# Editing a nanobody against a Neisseriaceae L,D-transpeptidase family protein

The starting design is a 113-residue nanobody (VHH) set against an L,D-transpeptidase family protein from Neisseriaceae, mainly through CDR1 and CDR2. All structures and outcomes here are predictions from a model, with no binding measurements behind them. Residues are numbered sequentially along each chain, not by an antibody scheme.

Target sequence: MHSGKTLWITLISLSLCAQAFGADPRKRKAVVDTKKAELCLEERCYPVLVGKDTPKGTFDLNIVKTDRRGYGGDVMSFKEDAKYLYAIHRVWTLKPEERRLERIASPNAADRYITHGCINVTDDVYEKLKSYFVVEIR

Starting nanobody: QVQLVESGGGLVQPGRSLRLSCAASGYTVSNHMSAWYRQAPGKQRELVASINAFGSTYYADSVKGRFTISRDNGKNTVYLQMNSLKPEDTAVYYCNVGSNKYWGQGTQVTVSS

Predicted complex (target, then binder):
């Protein structure tokens, strides 16, 4: 009869939070709510155009210059996959039959679902975004 | 292959200036966020300054008014001008491009009192 008492050692898995990271309160982010079709800067929200395939996540904002018509010279890319570049850009004007300028002015979020994944913003919101580093898309 | 090469570090007396350079190859700095981080012995790496794709800048409170981040698109290089250096600025300085994606190996800055 072996009478050695073995203590049960419980391995406590510590929940490792990001406690070791210094918060960076100076990285400003824009927040996009795809259900409301809105982009919020600080405490103010603005209507945007989005699509059902608008990617969710947190992304850096980069610049891509383009001479393609309808974009106004550059776009703020945030994601690229094998087929598509996803960006925040000024209201796209190449297909006027889509009435994007009217849609972005609509108070109804349903009228603002028109894109294939990019986010259209008004020109003044585009200029405001130049002081931001990151977009969070919900 | 992306390479970031930092230079410009060294040993200086308090109150002097240094200019750090981060020369990039294989990656265009003008299109992306760039940043300088620093890490002192026994401390966590901290953000010192950043510049976004559009030229907007951010500075940690401890360096604001003394340090300036800038970018030369023609040389594909990011700079950190460090004026009025203090002993607490002593650290290894790291260039970062593309948010946490690409890092240099670091350059030592030592400010001896």
């Amino acid at each position: 009869m072996h009478s050695g008492k073995t203590l049960w050692i419980t391995l406590i898995s510590l929940s490792l939070c990001a406690q070791a990271f210094g918060a960076d309160p100076r990285k400003r982010k824009a927040v996009v709510d795809t259900k409301k079709a809105e982009l919020c800067l600080e405490e103010r929200c603005y209507p945007v155009l989005v699509g059902k395939d608008t990617p969710k996540g947190t992304f850096d904002l980069n610049i891509v210059k383009t001479d393609r018509r309808g974009y106004g010279g550059d776009v703020m890319s945030f994601k690229e996959d094998a087929k598509y570049l996803y960006a925040i850009h000024r209201v796209w004007t190449l297909k006027p039959e889509e009435r994007r300028l009217e849609r972005i002015a609509s108070p109804n979020a349903a009228d603002r679902y028109i894109t294939h994944g990019c986010i259209n913003v008004t020109d003044d919101v585009y200029e405001k975004l130049k002081s931001y580093f990151v977009v969070e898309i919900r | 292959q992306v390479q970031l090469v930092e230079s410009g570090g060294g040993l200086v007396q308090p109150g002097r200036s240094l200019r750090l350079s981060c020369a990039a190859s294989g990656y265009t700095v003008s299109n992306h966020m760039s940043a300088w981080y620093r890490q002192a012995p026994g401390k966590q790496r901290e953000l010192v300054a950043s510049i976004n794709a559009f030229g907007s800048t951010y500075y940690a409170d401890s360096v604001k008014g003394r340090f300036t981040i800038s970018r030369d698109n023609g040389k594909n290089t990011v700079y950190l001008q460090m004026n009025s250096l203090k002993p607490e600025d002593t650290a290894v300085y790291y260039c970062n491009v593309g948010s946490n994606k690409y890092w240099g190996q670091g350059t030592q800055v030592t400010v001896s009192s």

In CDR1, N31 pairs backbone to backbone with target I63, H32 lies against target N62, and M33 meets target F133. In CDR2, N52 hydrogen-bonds to the target backbone at K130 and Y132, and S56 does so at K130. Binder N52 and Y58 also touch target F133, while A53 rests on target N62 and I63, and F54 sits among target I63, M76 and K130. In CDR3, S99 hydrogen-bonds to target D60.

All edits are to the binder. Each variant is made from, and compared with, the best design so far, called the template.

## 1. Y58→P

With Y58→P in CDR2, the modelled interaction gets stronger. The tyrosine lay against target F133; proline keeps that contact and adds target R26, although binder S56 loses its hydrogen bond to the K130 backbone. The compact ring may fit between these target residues more easily than a large aromatic one. This variant becomes the template.

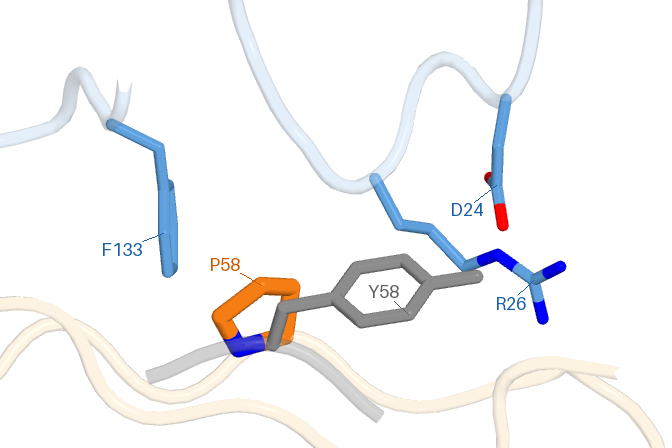
Y58→P near target D24, R26 and F133, with the old side chain in gray, the new one in orange and target residues in blue. These views use one predicted model apiece and draw its polar contacts as dashes; the discussion ignores those that don't recur across predictions.

## 2. M33→R

The predicted effect of M33→R in CDR1 is strongly negative. Methionine touches target K27 and F133, whereas the arginine variant cannot be placed reliably on the target. A long, positively charged side chain probably sits poorly beside a lysine and a hydrophobic ring. The template is unchanged.

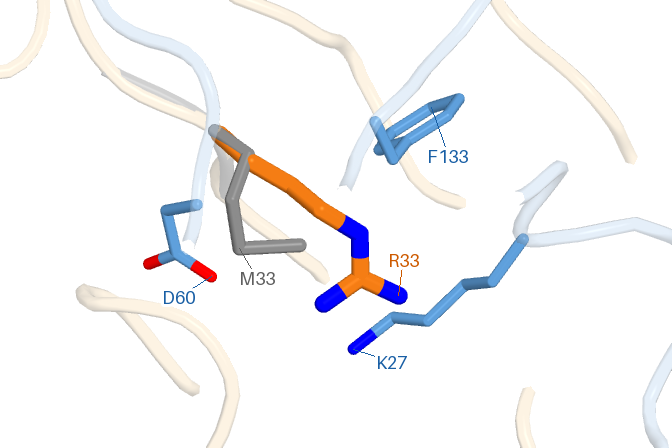
M33→R laid onto the earlier pose, with target K27, D60 and F133.

## 3. N31→S + M33→D + G98→N

Under N31→S + M33→D + G98→N, the modelled interaction becomes much weaker, and no dependable pose emerges. In the template, N31 pairs with target I63, M33 contacts target K27 and F133, and G98 in CDR3 grazes target D60. Aspartate would replace a nonpolar contact with a charge near D60, a plausible cost that cannot be separated from the other edits. None is kept.

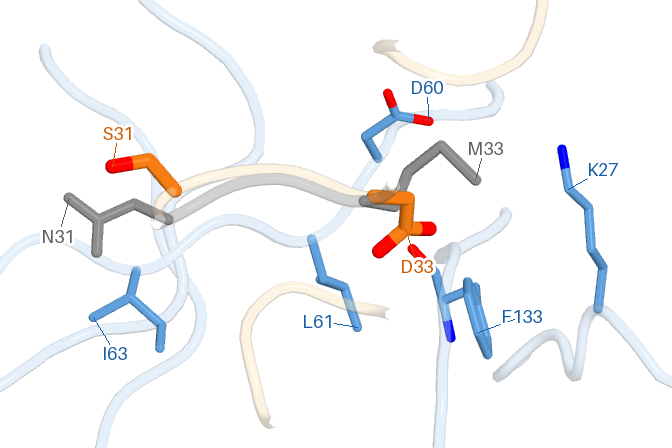
M33→D and N31→S laid onto the earlier pose, with target K27, D60, L61, I63 and F133.

## 4. A53→H

A53→H in CDR2 has a large negative predicted effect. The alanine methyl group sits against target N62 and I63, and with histidine the binding geometry becomes uncertain. There is probably too little room for a ring, and alanine stays.

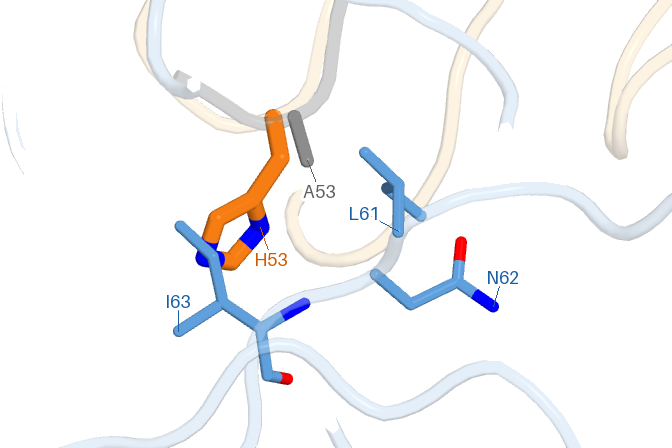
A53→H laid onto the earlier pose, with target L61, N62 and I63.

## 5. S50→L + N52→S + G98→D

The combination S50→L + N52→S + G98→D greatly weakens the modelled interaction, leaving no convincing complex. Binder S50 and N52 both border target F133. Leucine may crowd that ring, serine may be too short for the backbone hydrogen bonds N52 makes, and D98 could repel target D60. Any of these might contribute, and the variant is dropped.

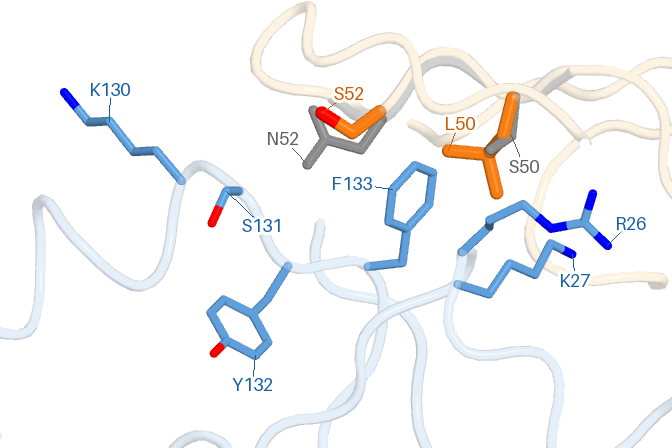
N52→S and S50→L laid onto the earlier pose, with target R26, K27 and K130 through F133.

## 6. I51→P + F54→L

For I51→P + F54→L, both in CDR2, the predicted effect is sharply negative, with no settled pose. I51 only brushes target F133, but proline removes a backbone NH and could distort the strand leading to N52. Leucine offers less surface than phenylalanine to target I63, M76 and K130. Neither edit is isolated or retained.

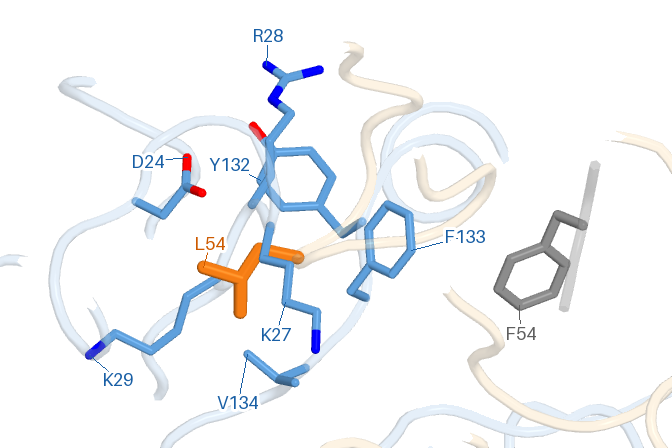
F54→L laid onto the earlier pose, with target residues including K27, Y132 and F133.

## 7. I51→H + S99→D

I51→H + S99→D makes the modelled interaction far weaker, and the binder's position is unresolved. The serine hydroxyl at 99 hydrogen-bonds to target D60, so aspartate would bring like charges together. Histidine at 51, which has little target contact, might instead disturb the nanobody's own packing. The template stands.

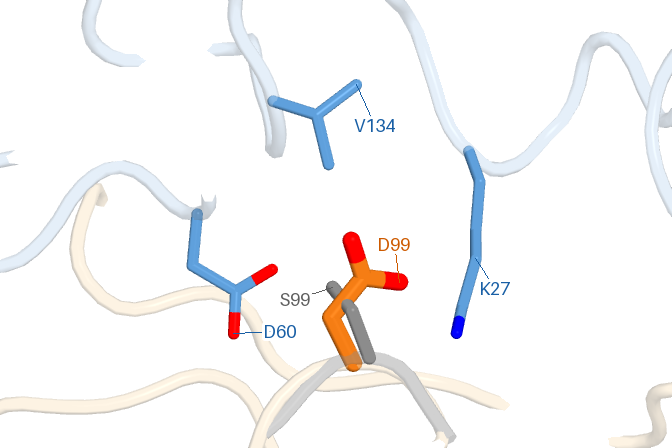
S99→D laid onto the earlier pose, with target K27, D60 and V134.

## 8. N52→H

On its own, N52→H gives a strongly negative predicted effect. The asparagine amide bonds to the backbone of target K130 and Y132 while lying against F133; the histidine variant finds no trustworthy placement. Histidine can also form hydrogen bonds, but its ring probably cannot match this geometry. Asparagine remains.

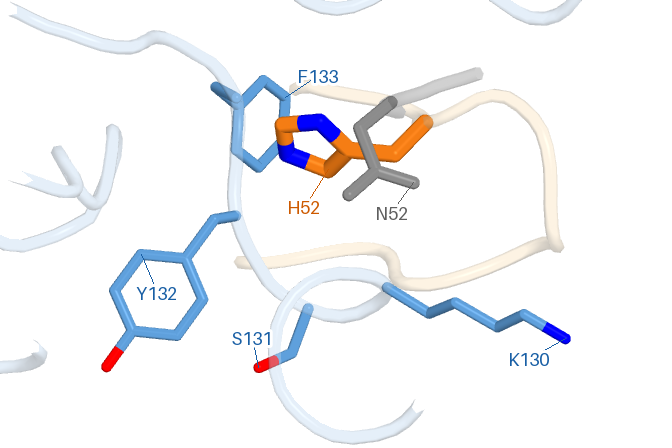
N52→H laid onto the earlier pose, with target K130, S131, Y132 and F133.

## 9. S50→Y + F54→D

The modelled interaction weakens greatly with S50→Y + F54→D, and the pose becomes unreliable. Tyrosine adds bulk where serine already meets target F133. Aspartate could in principle pair with target K130, but it gives up the aromatic contact with I63 and M76. Either edit could be responsible, and both are discarded.

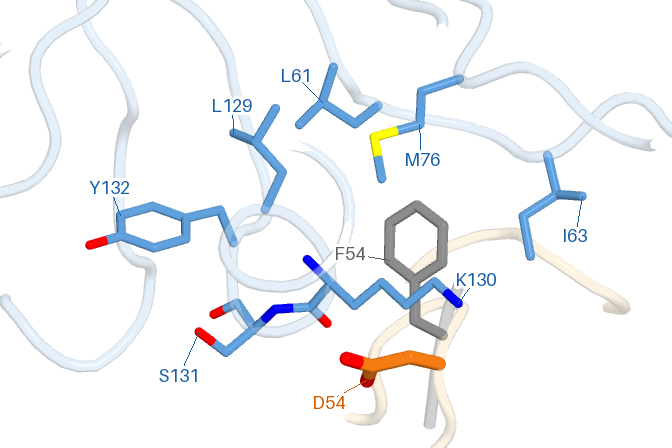
F54→D laid onto the earlier pose, with target residues including L61, I63, M76 and K130.

## 10. N52→R

N52→R also has a large negative predicted effect, yielding no well-defined complex. Arginine is rich in hydrogen-bond donors but is much longer than asparagine. Together with the histidine result, this suggests that the target backbone at K130 and Y132 calls for a partner of particular size and shape. The edit is not kept.

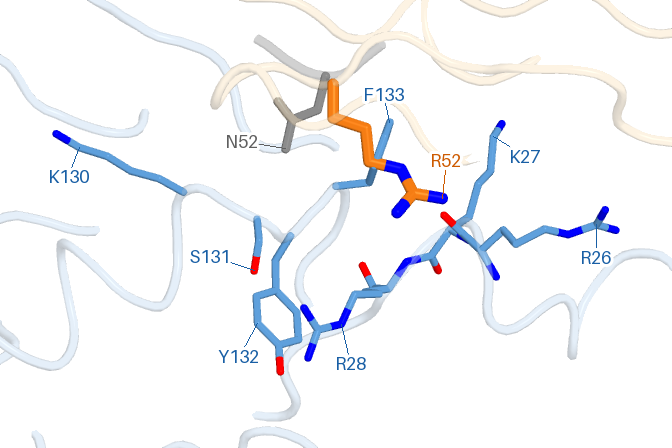
N52→R laid onto the earlier pose, with target residues including R26, K130, Y132 and F133.

## 11. S56→G

After S56→G in CDR2, the modelled interaction is much weaker and the placement is in doubt. The template's serine only skims target K130, S131 and F133, so lost contacts hardly explain the size of the change. Glycine may make the loop too flexible. The template keeps serine.

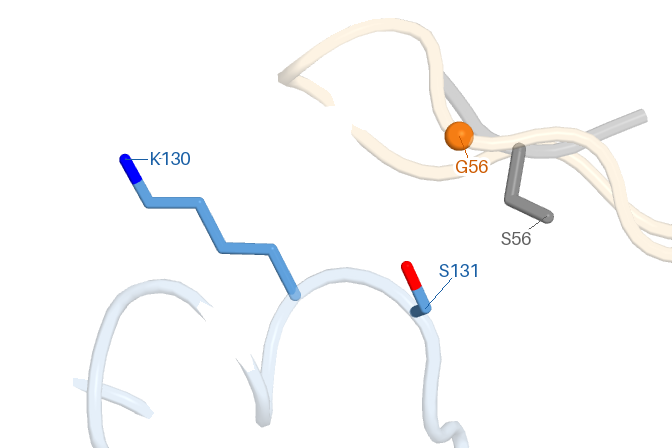
S56→G, with target K130 and S131.

## 12. S56→D + P58→Y

S56→D + P58→Y has a strongly negative predicted effect, with no credible pose. It puts a charge at the lightly engaged position 56 and removes the proline that meets target R26 and F133. The starting design does adopt a pose with Y58, so the aspartate may add a cost of its own. Neither edit goes forward.

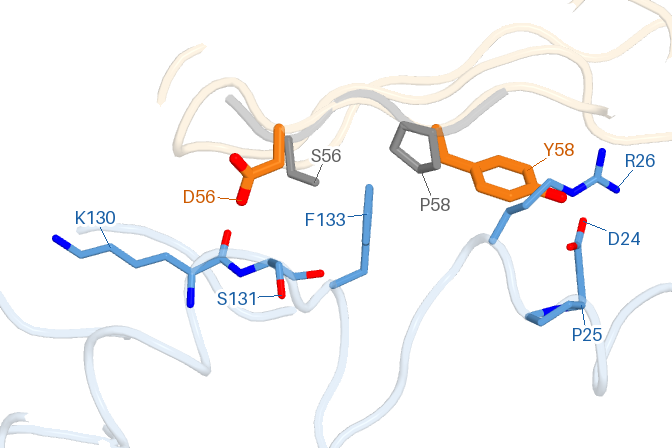
P58→Y and S56→D laid onto the earlier pose, with target residues including R26, K130 and F133.

## 13. A35→Q + F54→W + S56→A

A35→Q + F54→W + S56→A has a positive predicted effect. Tryptophan keeps the phenylalanine's contacts with target I63, M76 and K130 and extends to L61, as might be expected of a larger ring on a mostly nonpolar patch. A56 rests against target F133, which serine only grazed. In CDR1, Q35 just reaches target R26, where alanine had no steady contact. Binder A53 loses its contact with target N62. The gain cannot be assigned to one edit, and all three enter the template.

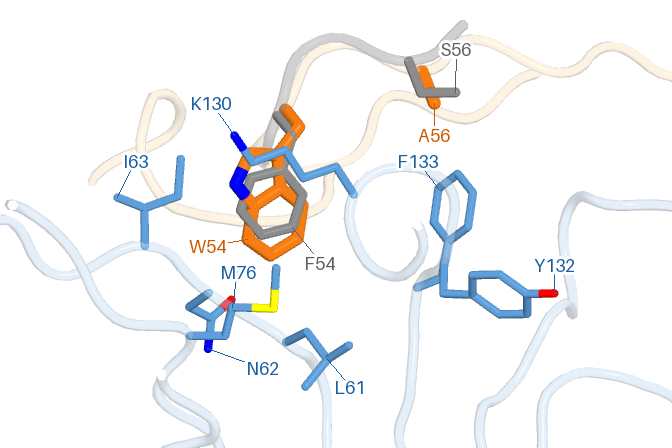
F54→W and S56→A, with target residues including L61, I63, M76, K130 and F133.

## 14. H32→R + M33→A

With H32→R + M33→A in CDR1, the modelled interaction gets much stronger. Arginine lies against target N62, as histidine did. Methionine in this template touches target D60 and F133; alanine keeps only F133. Elsewhere, binder Q35 gains contact with target K27, and framework L47 with target D24 and K27, while P58 leaves target P25. The smaller residue at 33 may let the nanobody settle closer, though R32 could also contribute. Both edits are carried forward.

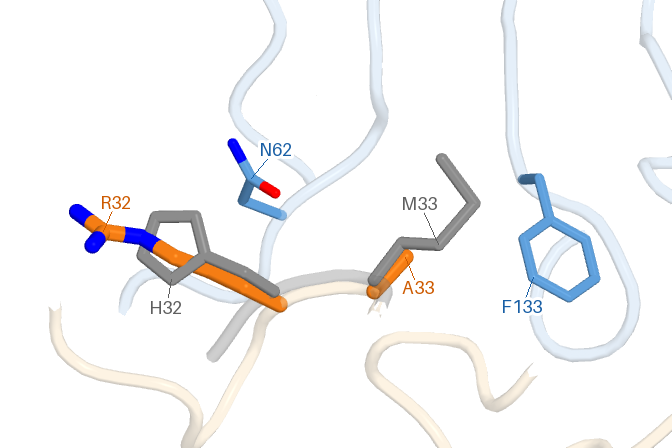
M33→A and H32→R, with the old binder laid onto the new pose and target N62 and F133 drawn.

## 15. S50→R + I51→K + S99→D

The predicted effect of S50→R + I51→K + S99→D is heavily negative, and the complex loses its defined arrangement. Long, positive side chains replace S50, which contacts target F133, and I51, which scarcely does. S99 now bonds to target D60 through both backbone and side chain, and aspartate would again oppose that acid. The individual costs are unknown, and the template is retained.

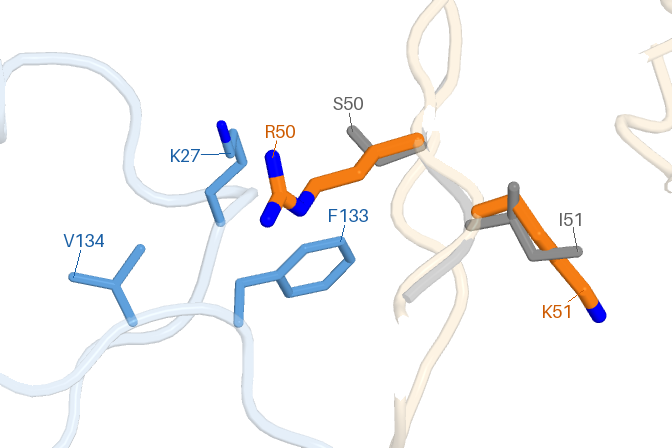
S50→R and I51→K laid onto the earlier pose, with target K27, F133 and V134.

## 16. R32→H + A33→Y

R32→H + A33→Y leaves the modelled interaction far weaker. Histidine still touches target N62, and tyrosine keeps target F133 while hydrogen-bonding to D60. Binder S50 gains a bond to the target R26 backbone, W54 reaches target N62, and A56 reaches target S131, but L47 loses target D24. These mostly added contacts do not explain the decline. Bulk at 33 may strain the fit, or the loss of R32 may matter. The variant is set aside.

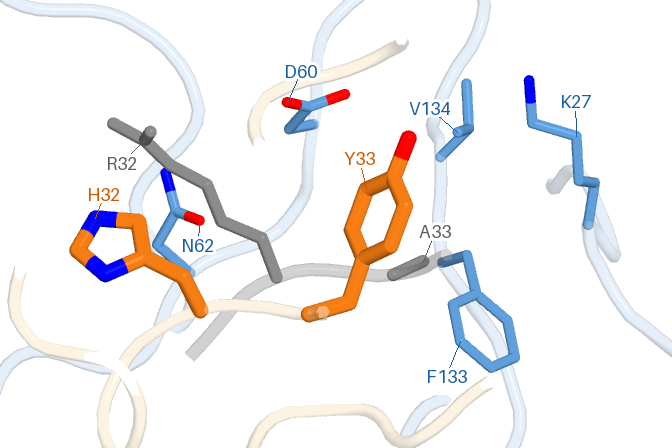
A33→Y and R32→H, with target K27, D60, N62, F133 and V134.

## 17. K101→T

K101→T in CDR3 has a negative predicted effect. Neither residue makes steady contact with the target, so the contacts offer no explanation. An indirect influence on loop shape or overall charge is possible. Lysine stays.

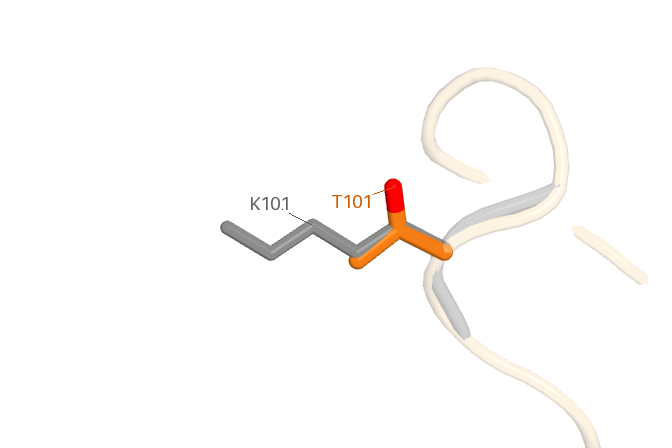
K101→T, with the old binder laid onto the new pose and no target residue close enough to be drawn.

## 18. A53→I

The modelled interaction becomes far weaker with A53→I. Alanine rests against target I63, and the isoleucine variant has no reliable pose despite offering a hydrophobic partner. Since histidine gives a similar result, the limit is probably size more than polarity. The edit is not adopted.

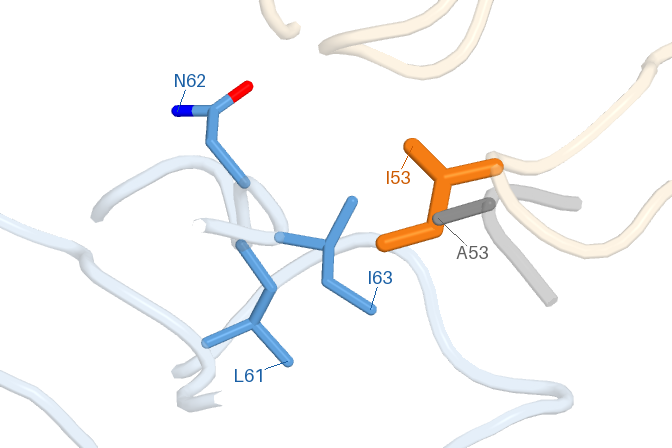
A53→I laid onto the earlier pose, with target L61, N62 and I63.

## The resulting design

The best design overall is variant 14, which carries H32→R + M33→A + A35→Q + F54→W + S56→A + Y58→P. Its modelled interaction is much stronger than that of the starting design, and its interface is predicted with confidence.

Final nanobody: QVQLVESGGGLVQPGRSLRLSCAASGYTVSNRASQWYRQAPGKQRELVASINAWGATPYADSVKGRFTISRDNGKNTVYLQMNSLKPEDTAVYYCNVGSNKYWGQGTQVTVSS

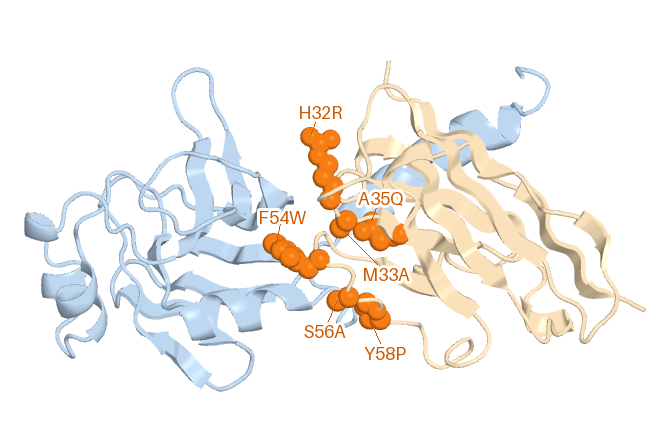
The final complex, with the target in pale blue, the binder in pale orange and side chains that differ from the start as orange spheres.

## What the predictions favor

Around target F133, the predictions favor compact binder residues: A33, S50 and P58. Binder N52 also touches this ring and supplies an amide for the target backbone at K130 and Y132. Along target D60 to I63, they favor a hydroxyl at binder 99 for D60, backbone pairing from N31, and a side chain as small as alanine at 53. Bulk is welcome at binder 54, where an aromatic ring covers target L61, I63, M76 and K130.

At the edge, binder Q35 and L47 meet the target's D24 to K27 loop, and N100 touches target F21. R32, A33, Q35, W54 and A56 were all gained in combination, so their separate contributions remain uncertain.

The single edits argue against arginine at 33, histidine or arginine at 52, larger residues at 53, glycine at 56 and threonine at 101. Combined edits suggest, less firmly, avoiding bulk at 33 and 50, replacement of I51, nonaromatic residues at 54, and acidic residues facing target D60. Overall, the predictions favor a close fit of small side chains around F133, beside a large aromatic ring on the I63 and M76 patch.